The target is a Gfo/Idh/MocA-like oxidoreductase C-terminal domain-containing protein from Lightbulbvirus, possibly just one domain of it: MIRLNKYYTISSDKNNWILNYEKERFDEVKGKTITSKDEWFFSKLEDALKNFINASIKDVEKGQTILDAINSAHETIKNVKWDK

The starting design is an antibody Fv: VH: EVQLVESGGGLVQPGGSLRLSCAASGFNLYYYQIHWVRQAPGKGLEWVAYIFPEVGMISYADSVKGRFTISADTSKNTAYLQMNSLRAEDTAVYYCARVTTEDVSIKALDYWGQGTLVTVSS VL: DIQMTQSPSSLSASVGDRVTITCRASQSVSSYLAWYQQKPGKAPKLLIYSASSLQSGVPSRFSGSGSGTDFTLTISSLQPEDFATYYCQQSYSFPRTFGQGTKVEIK

Predicted starting complex, target first:
Amino acid sequence: MIRLNKYYTISSDKNNWILNYEKERFDEVKGKTITSKDEWFFSKLEDALKNFINASIKDVEKGQTILDAINSAHETIKNVKWDK
Amino acid sequence: EVQLVESGGGLVQPGGSLRLSCAASGFNLYYYQIHWVRQAPGKGLEWVAYIFPEVGMISYADSVKGRFTISADTSKNTAYLQMNSLRAEDTAVYYCARVTTEDVSIKALDYWGQGTLVTVSS
Amino acid sequence: DIQMTQSPSSLSASVGDRVTITCRASQSVSSYLAWYQQKPGKAPKLLIYSASSLQSGVPSRFSGSGSGTDFTLTISSLQPEDFATYYCQQSYSFPRTFGQGTKVEIK
């Protein structure tokens, strides 16, 4: 498993690359913290990373620009240890 | 009570456009996946597209890529399917349906709307 | 794309019969397999998720089994309200794909 950022990891199985998502949120209707989770399967690592970049753009923190978010996602990918 | 209500279907000529709406109630659409599934008259179910608004993930069936666009307006708790360059083979009842994100093992369409009919005919 | 093949395409059965429907995937989908029931003029209804888990509100006469490529939906004692078309669907990868359907009719 390779961590991309706080919310995203990449893993693999025999056939696929898997982009995993996990984020805690407070659910006001249920009155508790819950965790939103998902996973996406890709035959190519490139497709998993493209989807990571697109998702990271939409998760722009307060005070960041869209350009900053794009650059941060690209830098994260450059720093990943791909030999695992 | 969880509900999904589709609207916007109708009769359109080949090459035309329609926009379908999927109005959600009883849950916050932002945190769930919305899928579109269609069924041609007398035929089986065909998956069309999905959106997960929380993360912005979108995917399309090959048969509709480049012609259909899925989107969501979370302020209206509504998902949309913009259908352009319509063909006769797009004639179907279009359902929207939900997948929960609280348990990745489920990944099943737990609630469905009643569908809206799209007829593409010259 | 993962192709889902259902068997049989249709069957005729009597109330009280045990009914078995199979679904085969062209490659492993692990346990990411759901079963839906659809009555004429109605939207599909979720019966089974994760291959064998019964959806809330679904009668216990419905059961699912299998993993990987071979899956089975069983109705232990067919009731009048069970005459419908049944679909399997894989949710392992995109695009999501359905089986062709199995129509269960009154004999």

The site consists mostly of target strands, which carry the aromatic Tyr21, Trp40 and Phe41 among charged residues such as Asp13, Arg25, Asp27, Lys37, Asp38 and Glu39. A loop containing Lys30 and the helical residues Asn51 and Lys58 complete it. Binder residues are always marked VH or VL, unmarked residues belong to the target, and numbering runs sequentially along each chain.

All structures and binding outcomes here are computed predictions, with no affinity measurements behind them. Each mutant is made from the best design so far, called the working design, and compared with it.

What happens with leucine in place of both VH Tyr31, in CDR-H1, and VL Tyr92, in CDR-L3? The starting design cannot be placed reliably on the target, so neither tyrosine has known contacts.

Result: Predicted affinity increases, and this mutant becomes the working design. VH Leu31 rests against Arg25, Asp27 and Ile34, while VL Leu92 meets Phe41. Leucine suits an aromatic face or the nonpolar stem of a charged side chain, and may fit more easily than tyrosine, though either replacement could be responsible.

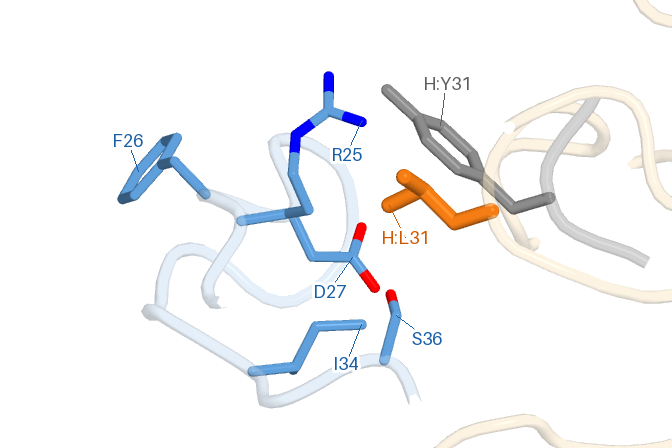
Leucine in place of VH Tyr31 near Arg25, Asp27 and Ile34, with the old side chain gray, the new one orange and target residues blue. Throughout, dashed lines are the polar contacts of just the one model drawn; the text counts only contacts that most of the models share.

How does the design respond to aspartate in place of VH Tyr32 and phenylalanine in place of VH Tyr50? The first tyrosine grazes Asp27 and Lys30; the second, in CDR-H2, hydrogen-bonds to Trp40.

Result: The predicted effect is negative, and neither replacement is kept. VH Asp32 finds no stable partner, and VH Phe50, lacking the hydroxyl, only brushes Trp40. VH Phe52 also loses its packing against Asp38, and VH Lys107 against Glu39. The missing hydrogen bond is a plausible cause, as is a new negative charge near Asp27.

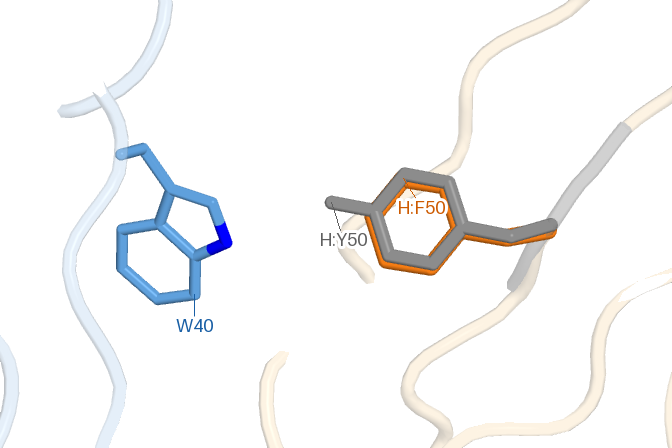
Phenylalanine in place of VH Tyr50, beside Trp40.

What about asparagine in place of VH Gln33, a CDR-H1 residue that hydrogen-bonds to Asp38?

Result: This mutant is expected to be a stronger binder and takes over as the working design. VH Asn33 keeps the bond, and VH Tyr50 now bonds to Asp38 too, although VH Val55 loses contact with Trp40. An amide shorter by one carbon probably lets both donors reach the same carboxylate.

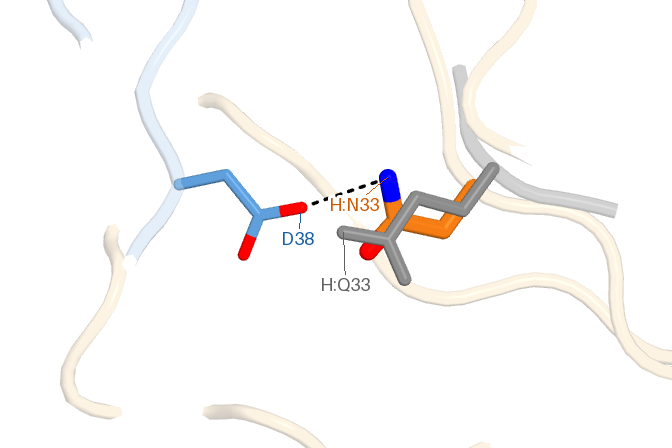
Asparagine in place of VH Gln33, beside Asp38.

What follows from isoleucine in place of VH Glu54, with glutamine in place of both VH Gly56 and VH Thr101? The glutamate hydrogen-bonds to Tyr21 and Ser36, lies against Tyr21 and Arg25, and forms a salt bridge with Arg25. The glycine's backbone bonds to Lys58, and the threonine, in CDR-H3, makes a backbone-to-backbone hydrogen bond with Lys37.

Result: Predicted affinity decreases, so the working design stands. VH Ile54 retains only the packing, VH Gln56 leans on Lys58, and VH Gln101 just skims Thr35 and Lys37. All three positions give up their polar bonds, which likely outweighs new backbone bonds from VH Asn28 to Asp27 and from VH Leu31 to Ser36.

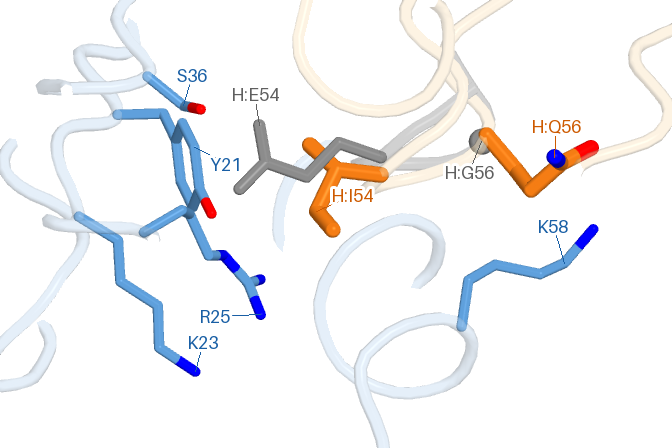
Isoleucine in place of VH Glu54 and glutamine in place of VH Gly56, with Tyr21, Arg25, Ser36 and Lys58.

How does a mutant fare with alanine in place of VH Tyr30, histidine in place of VH Phe52 and serine in place of VH Thr101? The tyrosine lightly touches Arg25, the phenylalanine sits against Tyr21, Asp38 and Trp40, and the threonine has its backbone bond to Lys37.

Result: It is expected to be a weaker binder and is set aside. Neither VH Ala30 nor VH Ser101 holds a lasting contact. VH His52 still meets Asp38 and Trp40 but not Tyr21, and VH Glu54 loses its packing on Tyr21 and its bond to Ser36. The smaller side chains may leave the loops less well supported, though their separate effects are unknown.

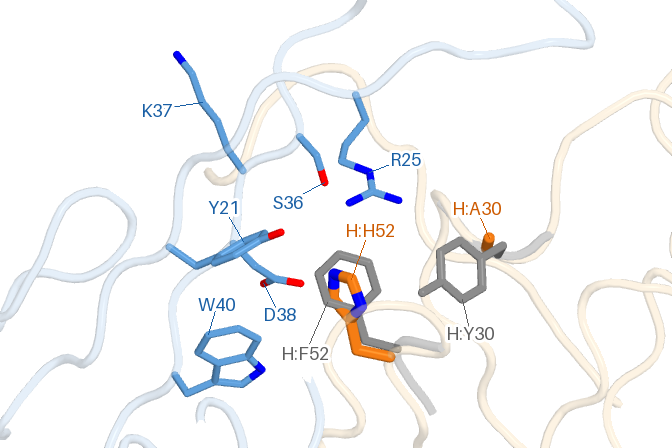
Histidine in place of VH Phe52 and alanine in place of VH Tyr30, with Tyr21, Arg25, Asp38 and Trp40.

What is the effect of isoleucine in place of VH Val55, which packs against Tyr21 from CDR-H2?

Result: Predicted affinity is essentially unchanged, and valine stays. VH Ile55 reaches both Tyr21 and Trp40, but VH Lys107 loses a salt bridge with Asp38. The gain and loss may offset each other.

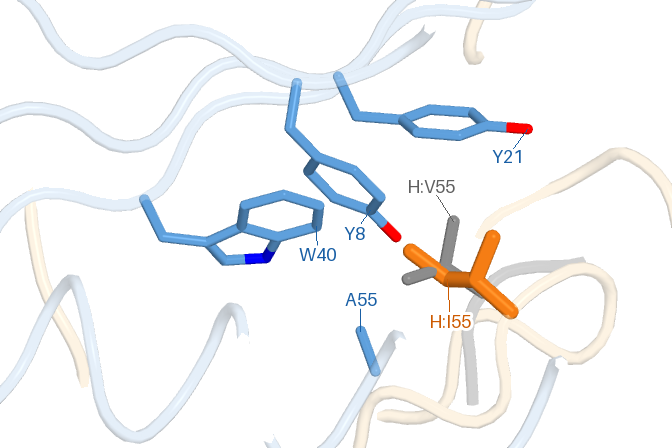
Isoleucine in place of VH Val55, among Tyr8, Tyr21, Trp40 and Ala55.

And glycine in place of VH Val55, the same neighbor of Tyr21?

Result: The predicted effect is strongly negative, and the mutant is dropped. VH Gly55 makes a backbone bond to Tyr8 and VL Phe94 gains contact with Trp40, but the packing on Tyr21 is gone. VH Lys107 also loses its salt bridge with Asp38 and its bond to the Glu39 backbone. Having no side chain here probably leaves a gap against Tyr21 and makes the loop more flexible.

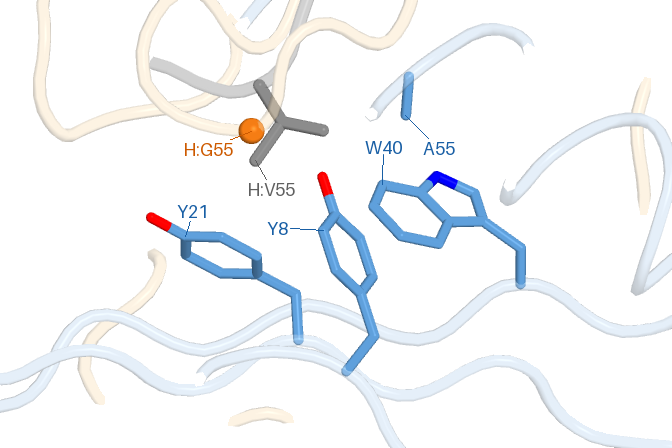
Glycine in place of VH Val55, among Tyr8, Tyr21, Trp40 and Ala55.

What does valine do in place of VH Phe27, a CDR-H1 residue in marginal contact with Val29?

Result: The predicted effect is neutral, so phenylalanine remains. VH Val27 touches Val29 just as lightly, and a new hydrogen bond from VH Tyr32 to Asp27 brings no clear benefit. This position seems peripheral to the interface.

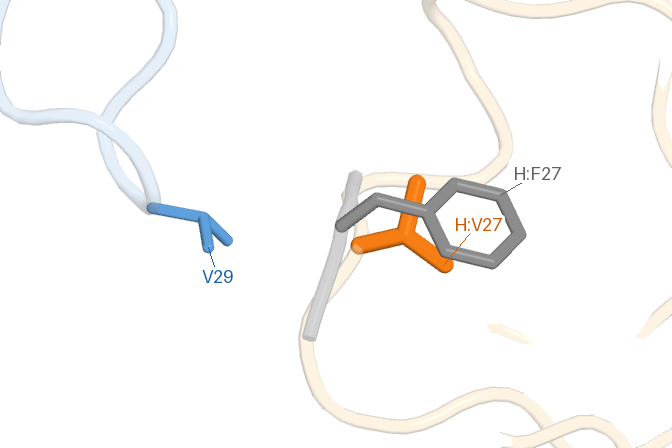
Valine in place of VH Phe27, near Val29.

What comes of aspartate in place of VH Asn28 and leucine in place of VH Thr101? The asparagine brushes Asp27 and Val29, while the threonine pairs with the Lys37 backbone.

Result: Predicted affinity decreases, and both replacements are discarded. VH Asp28 packs against Asp27 and bonds to it through the backbone, but brings two negative charges together. VH Leu101 only grazes Thr35, Ser36 and Lys37, while VL Tyr32 gains contact with Glu39. Glutamine, serine and leucine at VH 101 have each lost the backbone bond, suggesting that threonine's branched shape helps hold that geometry, although none is tested alone.

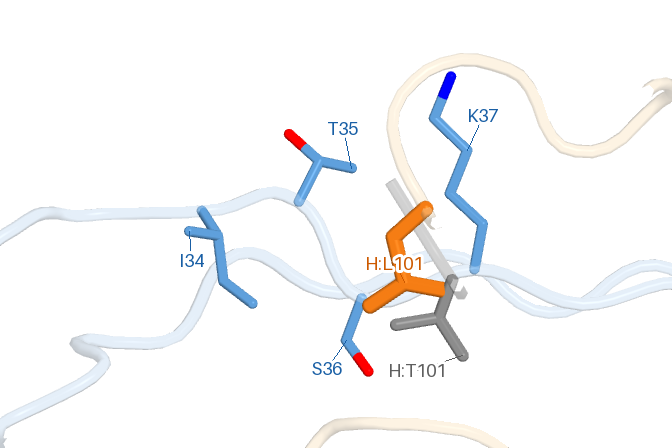
Leucine in place of VH Thr101, along Ile34, Thr35, Ser36 and Lys37.

What happens with valine in place of VH Leu31 and alanine in place of VH Val55? The leucine covers Arg25, Asp27 and Ile34, and the valine meets Tyr21.

Result: The mutant is expected to bind about as well as the working design, which is retained. VH Val31 reaches only Arg25, and VH Glu102 loses Ile34. However, VH Ala55 still packs against Tyr21 and adds a backbone bond to Tyr8, while VH Glu54, VH Met57 and VL Phe94 gain contacts with Lys23, Ala55 and Trp40, respectively. Set beside the glycine mutant, this suggests that even a methyl group may suffice at VH 55.

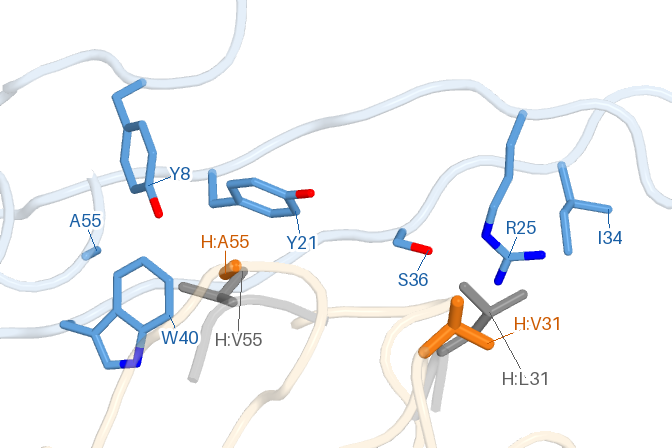
Alanine in place of VH Val55 and valine in place of VH Leu31, with Tyr8, Tyr21, Arg25 and Ile34.

How does aspartate perform in place of VH Glu54, which packs against Tyr21 and Arg25, hydrogen-bonds to Tyr21 and Ser36, and forms a salt bridge with Arg25?

Result: The predicted effect is positive, making this the new working design. VH Asp54 keeps only the salt bridge, so the contacts do not explain the gain. The shorter side chain may pair with Arg25 at a smaller cost in flexibility.

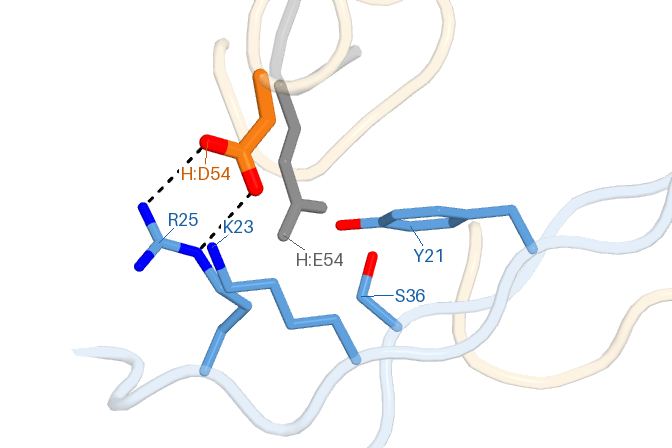
Aspartate in place of VH Glu54, with Tyr21, Lys23, Arg25 and Ser36.

What about tyrosine in place of VH Leu31, together with leucine in place of VH Met57? The existing leucine lies against Arg25 and Asp27, and the methionine, in CDR-H2, spans Trp40 and Asn51.

Result: A weaker binder is expected, and the working design is unchanged. VH Tyr31 keeps both contacts and adds a backbone bond to Ser36, but VH Leu57 reaches only Trp40. Although VH Phe52 and VH Val55 gain packing on Trp40, VH Tyr50 loses its bond to Asp38. That loss and leucine's shorter reach could explain the decline, without showing which replacement is at fault.

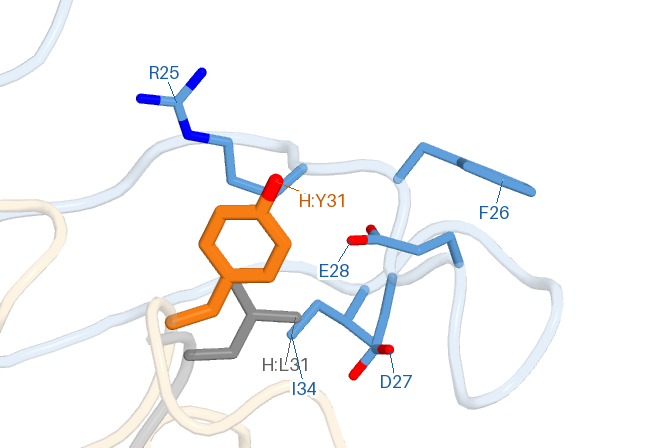
Tyrosine in place of VH Leu31, with Arg25, Phe26, Asp27, Glu28 and Ile34.

What does aspartate do in place of VH Gly56, which now makes only slight contact with Lys58?

Result: Predicted affinity holds about steady, and glycine is kept. VH Asp56 packs against Lys58 and forms a salt bridge with it, and VH Val55 gains Trp40, but VL Tyr32 loses its packing on Phe41. A salt bridge may add little when both charges are already well served by water.

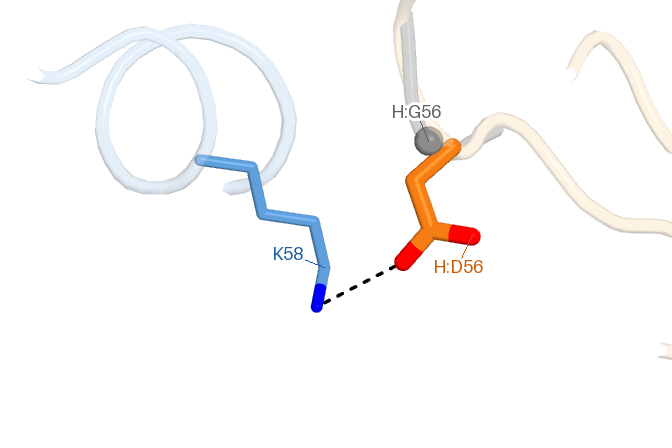
Aspartate in place of VH Gly56, beside Lys58.

What follows from glutamate in place of VH Tyr30, arginine in place of VL Ser30 and lysine in place of VL Leu92? The tyrosine skims Arg25, Phe26 and Glu28, the serine in CDR-L1 has no consistent partner, and the leucine rests on Phe41.

Result: Predicted affinity increases, and all three enter the working design. VH Glu30 forms a salt bridge with Arg25, VL Arg30 forms one with Asp13 and packs against Phe41, and VL Lys92 preserves the Phe41 contact. Matching charges at two underused positions is the likely benefit, though no single replacement can be credited.

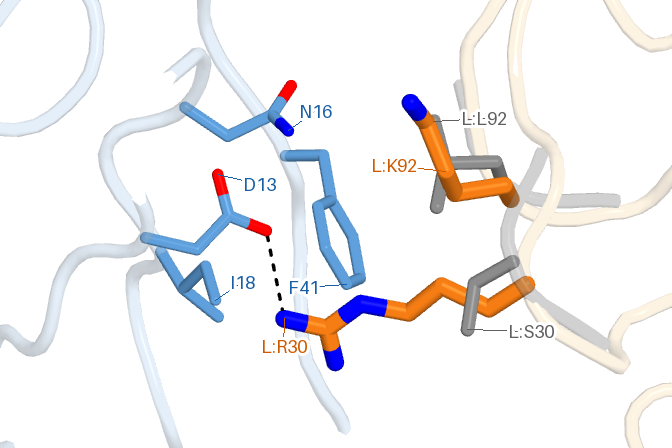
Lysine in place of VL Leu92 and arginine in place of VL Ser30, with Asp13, Asn16, Ile18 and Phe41.

How does the design respond to glutamate in place of VH Phe52 and leucine in place of VH Pro53? The phenylalanine packs against Tyr21 and Asp38, and the proline grazes Lys58.

Result: Predicted affinity decreases sharply, and neither is adopted. VH Glu52 hardly reaches Asp38, and VH Leu53 has no stable contact. New hydrogen bonds from VH Asp54 to Tyr21 and VL Lys92 to Asn16, plus VH Thr101 packing on Ser36, do not compensate. Trading a well-packed ring for a carboxylate near Asp38 is probably costly, and losing proline may also loosen CDR-H2.

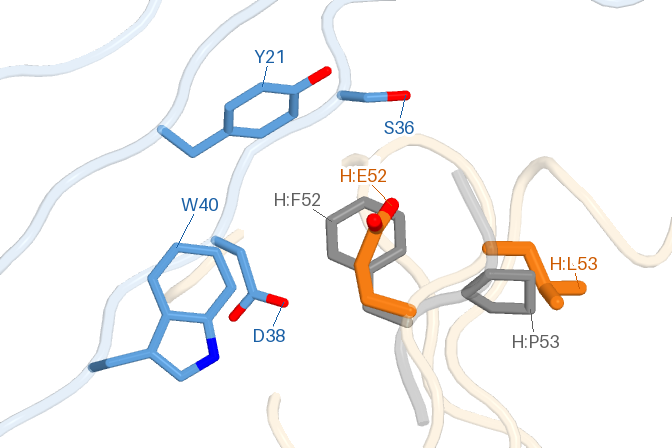
Glutamate in place of VH Phe52 and leucine in place of VH Pro53, with Tyr21, Ser36, Asp38 and Trp40.

The best design overall carries VH Glu30, VH Leu31, VH Asn33, VH Asp54, VL Arg30 and VL Lys92. It has a confidently modelled interface and is expected to be a much stronger binder than the starting design.

Its sequence is: VH: EVQLVESGGGLVQPGGSLRLSCAASGFNLELYNIHWVRQAPGKGLEWVAYIFPDVGMISYADSVKGRFTISADTSKNTAYLQMNSLRAEDTAVYYCARVTTEDVSIKALDYWGQGTLVTVSS VL: DIQMTQSPSSLSASVGDRVTITCRASQSVRSYLAWYQQKPGKAPKLLIYSASSLQSGVPSRFSGSGSGTDFTLTISSLQPEDFATYYCQQSKSFPRTFGQGTKVEIK

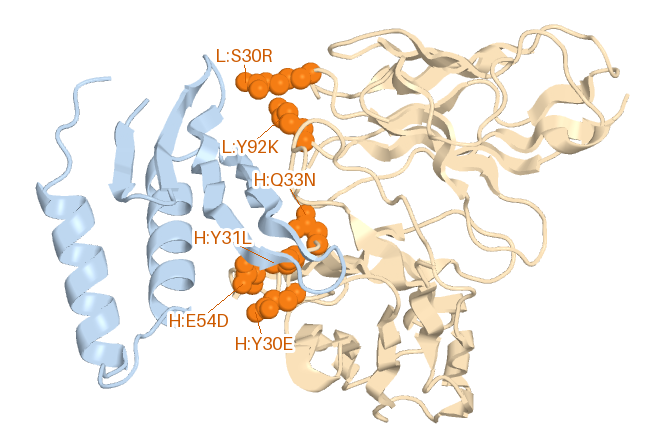
The whole final complex, with the target pale blue, the binder pale orange and side chains that differ from the start as orange spheres.

For this target, the predictions favor a core built around Asp38, Tyr21 and Trp40. Asp38 takes hydrogen bonds from a short amide at VH 33 and from VH Tyr50, whose hydroxyl also bonds to Trp40. Nonpolar side chains cover the two rings: VH Phe52 and a small or medium aliphatic residue at VH 55 on Tyr21, and VH Met57 and VL Phe94 on Trp40. In CDR-H3, VH Thr101 bonds to Ser36 and the Lys37 backbone, VH Glu102 pairs with Lys30, and VH Val104 and VH Lys107 lie against Glu39.

Around that core, the predictions favor acids at VH 30 and VH 54 facing Arg25, an aliphatic residue at VH 31, and arginine at VL 30 facing Asp13. VL Arg30, VL Tyr32 and VL Lys92 together cover Phe41. They argue most directly against glycine at VH 55. From combined replacements, they also caution against adding acids near Asp27 or Asp38, removing the VH Tyr50 hydroxyl, or replacing VH Phe52 or VH Thr101. An added contact, even a salt bridge to Lys58, does not by itself raise predicted affinity.